# Mutations in a helical minibinder against a limonene-1,2-epoxide hydrolase domain

A phenylalanine on a target helix, next to a glycine and about a turn from an arginine, is the most distinctive residue of the site examined here. The target is a limonene-1,2-epoxide hydrolase domain-containing protein from Pseudomonadota, and the binder is a 64-residue miniprotein with two helices.

Target sequence: MPGPLDEALAFFRESSGSRDDMLSAMERRFTADTRWENVGVATTVGIDQARQFVEGFLGRIPFERCAVVVHHAAAAGNVVLTERSDIFYGPDGQEMLSLRLMGALEMDGPHIVAWRDYFDTSGF

Starting binder sequence: DDDDDDDERRRRRFRRELFQEAFPLYLALVEKKEEDDGDEELKELIEAVEDLMVALILAVIENQ

Co-folded model of the target and the binder:
């Protein structure tokens, strides 16, 4: 059985790419109660709200894909801590936004119980 | 010059706070629409809130 670290890293590999890639990974890993927080910006609870965020809101912003680059990761029990760069690219391949962030992913086997991303929100 | 910096900081904070209030409202409106699918005024309100939130994010992107 893969451990929490392996499951979290797999999630980030699966979610790297298009909005469809991101949503597919979330459909597999989120439960009805998963809290997904972009701290200081937005919070969703459950896969239905996460889907609405990805399809409804983010789908209106003109980026084509997100590269999820995990720089460092460590597990403390079922909590996986990461240092990442999430890089959003537009239709012509131009970088639109790059977020350097720290994240916490609380795992229950292959599923995500909670996901918190902390990044600089001063520009928002 | 100092007033300009304070004004820009205040505008950024206002935009961030507006987004933080708009997003829970957006989610609540979407949930309500699922219950009352024929409400055209509700549909228009959802679109307006989406437009607002998108405009706020695009302002962040343009100022990178």
């Amino acid at each position: 059985m893969p451990g929490p670290l392996d499951e979290a890293l797999a999630f980030f590999r699966e979610s790297s790419g298009s909005r469809d890639d991101m949503l597919s990974a979330m459909e597999r890993r989120f439960t009805a109660d998963t809290r997904w927080e972009n701290v200081g910006v937005a919070t969703t609870v459950g896969i239905d709200q996460a889907r609405q965020f990805v399809e409804g809101f983010l789908g209106r912003i003109p980026f084509e894909r997100c590269a999820v680059v995990v720089h460092h990761a460590a597990a403390a029990g079922n909590v996986v801590l990461t240092e990442r760069s999430d890089i959003f690219y537009g239709p012509d391949g131009q970088e639109m936004l790059s977020l350097r962030l720290m994240g916490a992913l609380e795992m229950d086997g292959p599923h995500i119980v909670a996901w918190r991303d902390y990044f600089d929100t001063s520009g928002f | 010059d100092d007033d300009d910096d304070d004004d820009e900081r205040r505008r950024r904070r206002f935009r961030r706070e507006l987004f933080q209030e708009a997003f829970p409202l957006y989610l609540a409106l979407v949930e309500k629409k699922e219950e009352d699918d024929g409400d055209e005024e509700l549909k228009e309100l959802i679109e307006a809130v989406e437009d607002l939130m998108v405009a706020l994010i695009l302002a962040v992107i343009e100022n990178q």

All structures and outcomes described here are computed predictions, and none has been tested experimentally.

## 1. Arg12Phe/Gln20Leu/Tyr26Gln/Val30Leu

The mutant Arg12Phe/Gln20Leu/Tyr26Gln/Val30Leu is disfavored by the calculation relative to the starting design. It makes the binder's first helix more hydrophobic at positions 12, 20 and 30 while removing the aromatic ring at 26. Neither design is placed reliably on the target, so contacts cannot explain the difference.

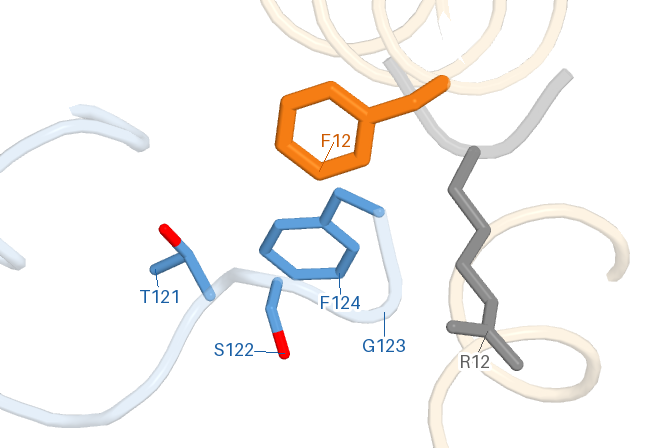
Arg12Phe near target Thr121, Ser122, Gly123 and Phe124, with the old side chain in gray, the new one in orange and target residues in blue. Here and below, any dashes link polar atoms that lie close in one sampled model; some don't hold up in repeat predictions, and the text doesn't count them.

## 2. Arg16Ala/Tyr26Arg

With Arg16Ala/Tyr26Arg, predicted affinity falls. The pair in effect moves a positive charge along the first helix at the cost of an aromatic side chain. The binding mode remains uncertain, and the starting design is retained.

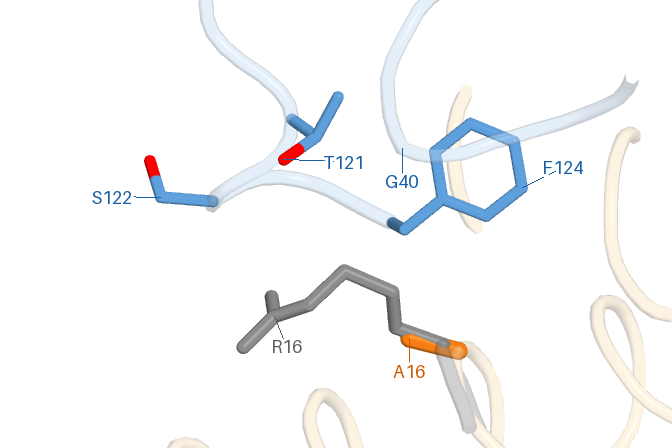
Arg16Ala near target Gly40, Thr121, Ser122 and Phe124.

## 3. Phe23Tyr/Glu50Gln

The calculation disfavors Phe23Tyr/Glu50Gln. Both mutations are conservative, adding a hydroxyl to a ring on the first helix and neutralizing an acid on the second. Without a dependable model of either complex, the loss cannot be traced to a contact.

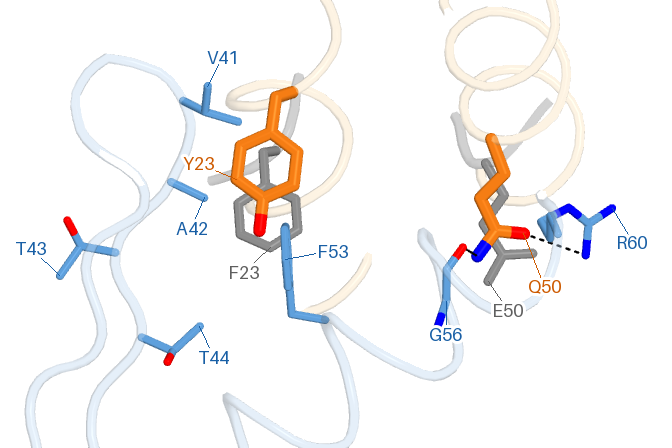
Phe23Tyr/Glu50Gln with target Val41 through Thr44, Phe53, Gly56 and Arg60.

## 4. Arg15Lys/Phe19Gln

Arg15Lys/Phe19Gln lowers predicted affinity compared with the starting design. The first helix keeps its charge at position 15 but trades a hydrophobic ring for a polar amide at 19. The binder still has no settled position from which to read a cause.

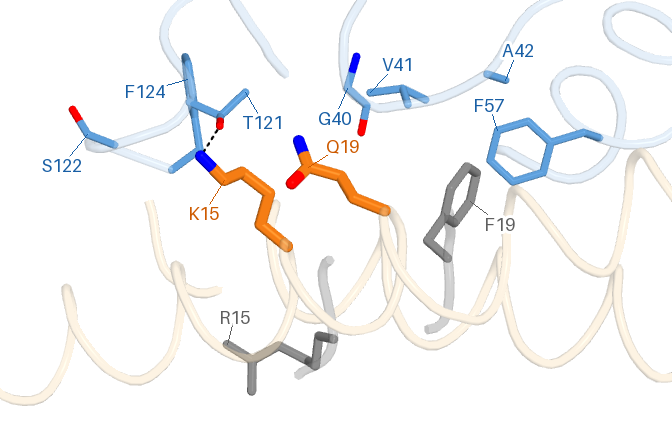
Arg15Lys/Phe19Gln among target residues including Val41, Ala42, Phe57 and Phe124.

## 5. Phe19Met/Asp51Tyr

For Phe19Met/Asp51Tyr, predicted affinity drops. A flexible hydrophobic chain replaces the ring at binder position 19, and a bulky aromatic replaces an acid on the second helix. The complex is again too uncertain to interpret, and the starting sequence remains the best design so far.

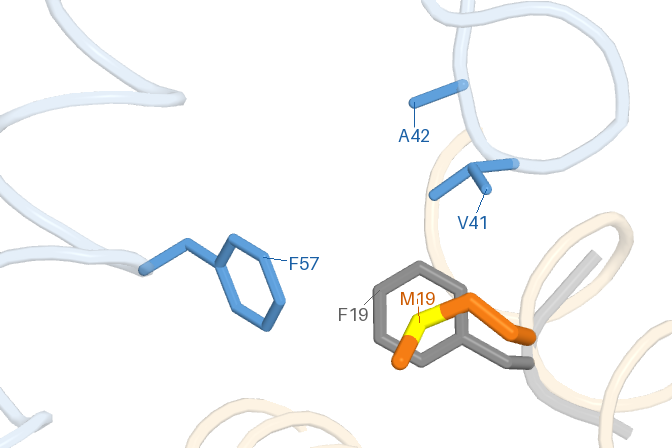
Phe19Met beside target Val41, Ala42 and Phe57.

## 6. Glu34Lys/Leu58Met

Glu34Lys/Leu58Met is favored by the calculation, and both mutations are carried forward. The binder now takes up a defined position. Its Lys34, on the first helix, grazes target Asp48, while its Met58, on the second, rests against Pro62 in a target loop.

Reversing the charge at position 34 may remove a repulsion from the target aspartate, and the unbranched methionine may fit the proline ring more easily than leucine does. Because the mutations arrive together, neither can take sole credit.

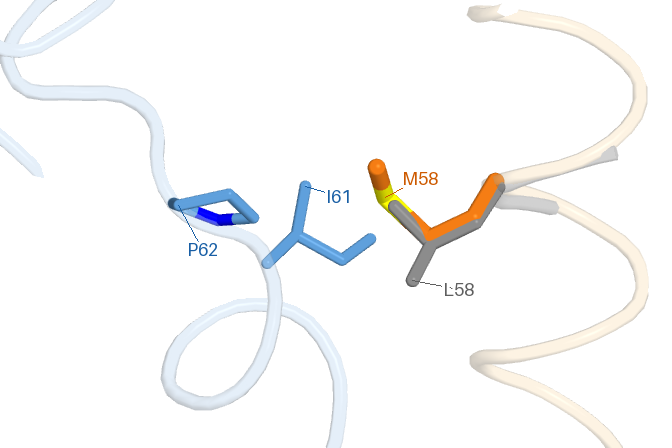
Leu58Met beside target Ile61 and Pro62.

## 7. Val30Phe/Ile57Val

Predicted affinity rises sharply with Val30Phe/Ile57Val, which becomes the best design so far. On the first helix, Val30 reached only target Gln52, whereas Phe30 lies across Asp48, Gln49 and Gln52 of the target helix. On the second, the shorter Val57 keeps the isoleucine's contacts with target Phe57 and Ile61 but gives up Phe124.

Elsewhere, binder Tyr26 gains packing against target Phe57 and a hydrogen bond to its backbone, and binder Leu27 meets target Thr44. A broad ring can cover the carbon portions of polar side chains, and the added contacts suggest that the first helix seats more fully, although the share of each mutation is unknown.

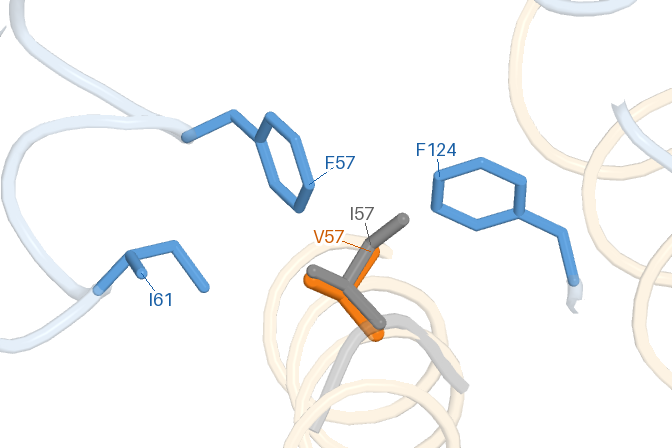
Ile57Val with target Phe57, Ile61 and Phe124.

## 8. Phe23His/Tyr26Trp

Phe23His/Tyr26Trp is strongly disfavored by the calculation and is not kept. In the best design so far, binder Phe23 sits between a target strand (Ala42, Thr43 and Thr44) and Phe53 of the target helix. Binder Tyr26 lies against target Gln52 and Phe57 and hydrogen bonds to both.

The mutant no longer docks in a reliable way. A smaller, more polar ring at 23 or the loss of the hydroxyl at 26 could be responsible, and this mutant alone cannot separate the two.

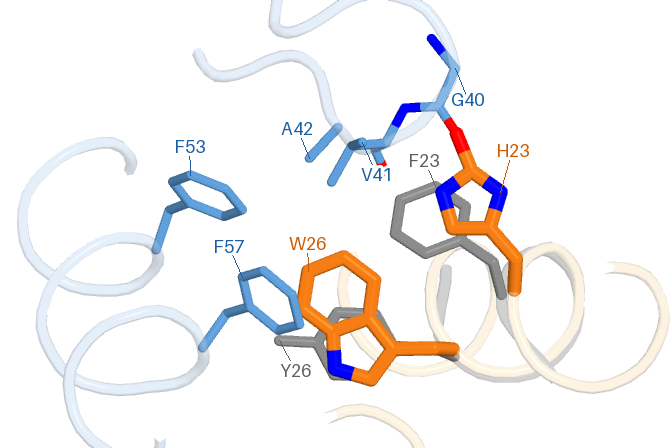
Phe23His/Tyr26Trp, with the old binder laid onto the new pose, near target Gly40, Val41, Ala42, Phe53 and Phe57.

## 9. Gln20Ile/Tyr26Trp/Val54Ala/Val60Ala

The calculation favors Gln20Ile/Tyr26Trp/Val54Ala/Val60Ala, and all four mutations are carried forward. On the first helix, Ile20 loses the glutamine's hydrogen bond to the backbone of target Gly40 and only brushes Gly40 and Val41. Binder Trp26 gives up the tyrosine's hydrogen bonds, stays against target Gln52 and exchanges target Phe57 for Phe53.

On the second helix, Ala54 retains target Phe57 and Arg60 but loses Ile61, and Ala60 still meets target Phe124. Binder Glu50 and Met58 gain packing with target Phe57 and Met96, respectively, while binder Leu27 leaves target Thr44.

The new packing may outweigh the lost hydrogen bonds, though no single mutation is isolated. Since tryptophan is tolerated here, His23 is the likelier cause of the loss in mutant 8.

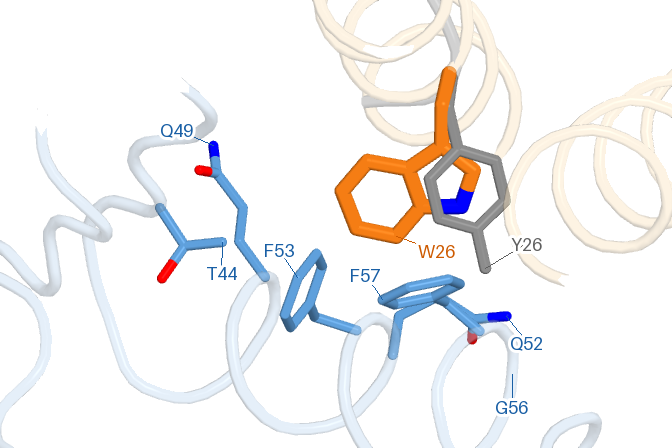
Tyr26Trp with target Thr44, Gln49, Gln52, Phe53, Gly56 and Phe57.

## 10. Asp6Glu/Phe23Ala

Asp6Glu/Phe23Ala brings a large fall in predicted affinity. Binder Asp6 has no lasting contact with the target, whereas alanine at 23 deletes the ring that bridges target Ala42 through Thr44 and Phe53. The binder's placement becomes uncertain, probably because a methyl group cannot fill that space.

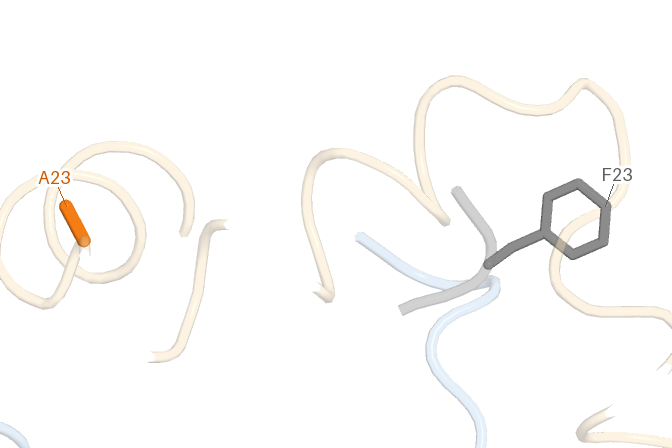
Phe23Ala, with the old binder laid onto the new pose and no target residue close enough to be drawn.

## 11. Asp6Glu/Phe23His

The mutant Asp6Glu/Phe23His is heavily disfavored by the calculation. Binder position 6 stays out of the interface. His23 keeps contact with target Ala42 and Phe53 and hydrogen bonds to the backbone of target Thr43, but lacks the phenylalanine's packing against Thr43 and Thr44.

Binder Phe19 also picks up target Phe124 as binder Arg12 loses it. The new hydrogen bond appears to be poor compensation for the nonpolar surface given up.

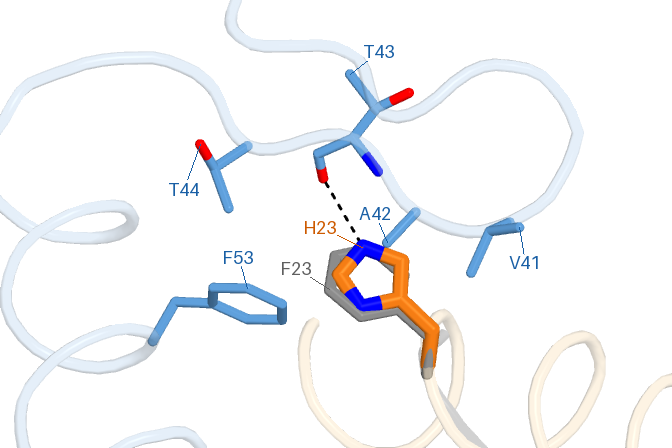
Phe23His with target Val41, Ala42, Thr43, Thr44 and Phe53.

## 12. Phe23His/Ile46Val

With Phe23His/Ile46Val, predicted affinity falls steeply. Binder His23 leaves the phenylalanine's partners altogether, lying against target Val41 and hydrogen bonding to its backbone. On the second helix, Val46 loses the isoleucine's marginal contact with target Gln52.

Binder Val57 gains target Phe124, but binder Arg12 loses target Ser122 and Phe124, and binder Arg16 no longer packs against target Thr121. These changes suggest that the first helix shifts when its phenylalanine is replaced.

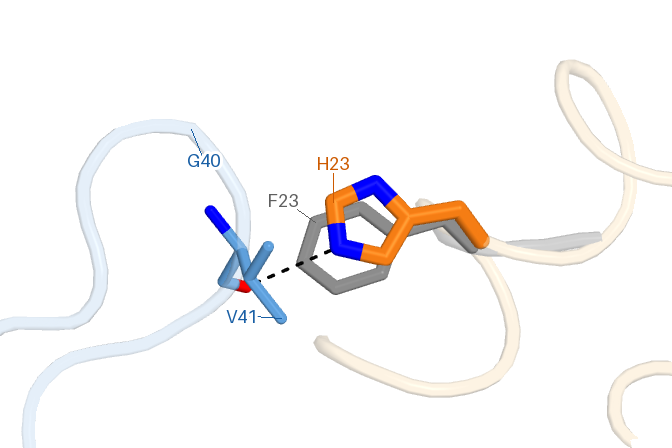
Phe23His, with the old binder laid onto the new pose, near target Gly40 and Val41.

## 13. Asp4Thr/Phe23His

Asp4Thr/Phe23His is disfavored by the calculation. Neither residue at binder position 4 engages the target steadily. His23 sits as in mutant 11, touching target Ala42 and Phe53 and bonding to the Thr43 backbone, while binder Arg12 loses target Ser122 and Phe124.

The contacts do not explain why the penalty is smaller here. Still, histidine loses with every accompanying mutation tried, which points to a preference for the larger, nonpolar ring.

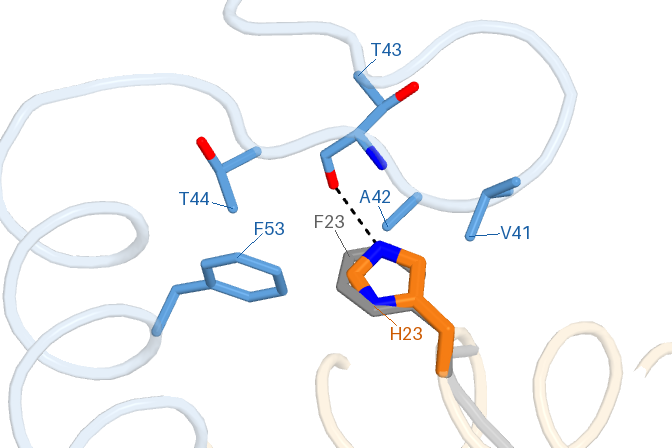
Phe23His beside target Val41 through Thr44 and Phe53.

## 14. Arg16Gln/Ile20Leu/Phe30Asp/Lys34Asn

Predicted affinity is far lower for Arg16Gln/Ile20Leu/Phe30Asp/Lys34Asn. In the best design so far, binder Arg16 hydrogen bonds to the backbone of target Thr121, and binder Ile20 lightly contacts target Gly40 and Val41. Binder Phe30 covers target Asp48, Gln49 and Gln52, and binder Lys34 now forms a salt bridge with that aspartate.

The mutant has no well-defined binding mode. Putting an acid near target Asp48 while removing both the ring and the lysine is a plausible cause, but the four mutations cannot be weighed separately.

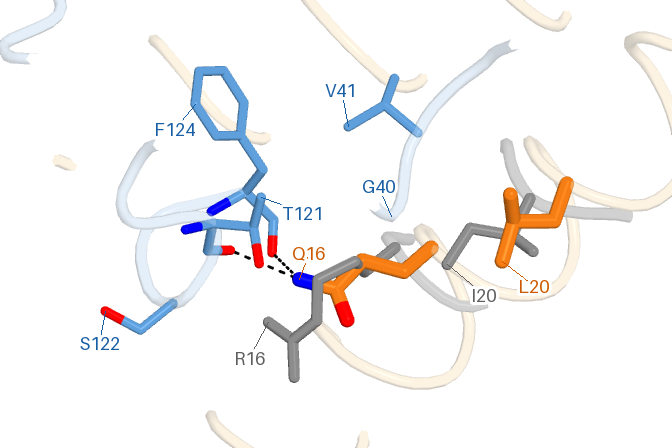
Arg16Gln/Ile20Leu with target Gly40, Val41, Thr121, Ser122 and Phe124.

## 15. Arg16Lys/Glu50Asp

The calculation strongly disfavors Arg16Lys/Glu50Asp. Before the change, binder Arg16 holds target Thr121, and binder Glu50 lies along target Gly56, Phe57 and Arg60, with a hydrogen bond to Gln52 and a salt bridge to Arg60.

Both charges are preserved, yet the binder can no longer be positioned with confidence. Reach and shape therefore seem to matter at one or both positions: aspartate is a carbon shorter than glutamate, and lysine lacks arginine's flat guanidinium group.

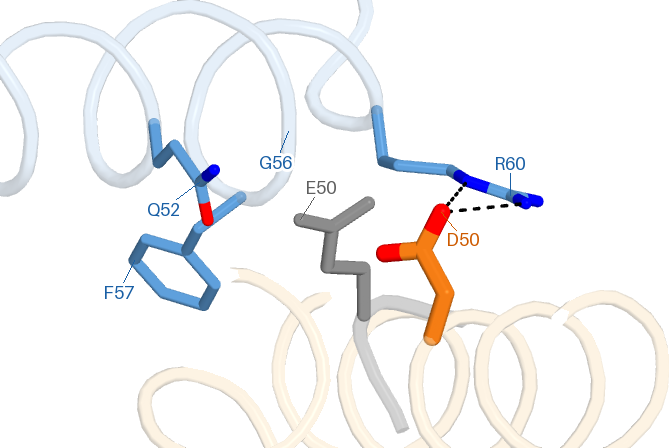
Glu50Asp with target Gln52, Gly56, Phe57 and Arg60.

## 16. Phe23Val/Glu31Gln/Ile46Leu/Ala60Gly

Phe23Val/Glu31Gln/Ile46Leu/Ala60Gly greatly reduces predicted affinity. Besides removing the Phe23 ring, it alters binder residues that hydrogen bond to target Gln49 (Glu31), skim target Gln52 (Ile46) and touch target Phe124 (Ala60).

No reliable arrangement of the complex remains. The result fits the other losses at position 23, although glycine may also weaken the second helix and the remaining mutations may contribute.

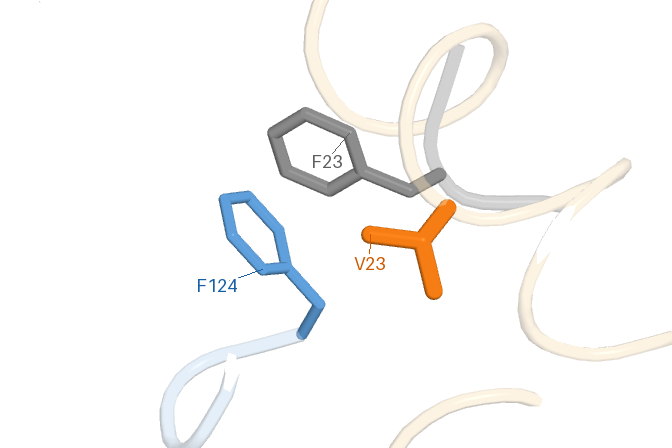
Phe23Val, with the old binder laid onto the new pose, near target Phe124.

## The best design and what the target favors

The best design overall is mutant 9, which the calculation favors by a wide margin over the start and places confidently on the target. It carries Gln20Ile/Tyr26Trp/Val30Phe/Glu34Lys/Val54Ala/Ile57Val/Leu58Met/Val60Ala.

Final binder sequence: DDDDDDDERRRRRFRRELFIEAFPLWLALFEKKKEDDGDEELKELIEAVEDLMAALVMAAIENQ

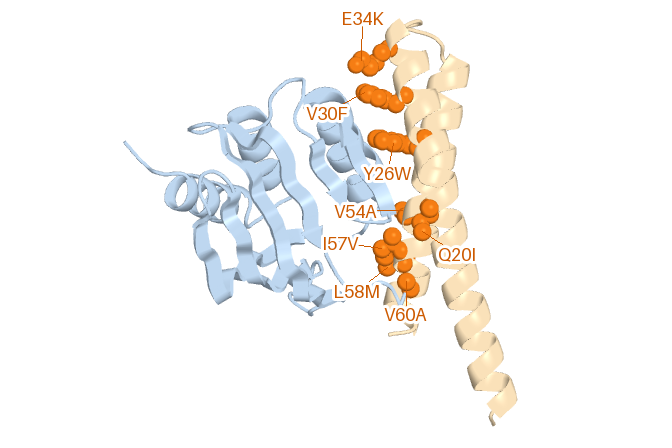
The whole final complex, with the target in pale blue, the binder in pale orange and side chains that differ from the start as orange spheres.

The predictions favor a stripe of aromatic side chains along the binder's first helix. Phe19 meets target Val41 and Phe57, Phe23 spans the target strand and Phe53, Trp26 lies on target Gln52 and Phe53, and Phe30 covers target Asp48, Gln49 and Gln52. The case is strongest for Phe23, since every mutant that replaces it is disfavored. On the second helix, the favored design surrounds target Phe57 with nonpolar Met53, Ala54 and Val57, and sets Met58 against target Pro62 and Met96 and Ala60 against target Phe124.

Around this core, the predictions favor complementary charges and hydrogen bond donors with enough reach. Binder Lys34 pairs with target Asp48, binder Glu50 and Asp51 pair with target Arg60, and binder Arg12 and Arg16 bond to the target backbone at Ser122 and Thr121.

Because every mutant combines mutations, these preferences are inferences. Within that limit, the predictions argue against a small or polar residue at binder position 23, an acid at 30 or 34 near target Asp48, and shorter substitutes for the binder's Arg16 and Glu50 together, even when the charges are kept.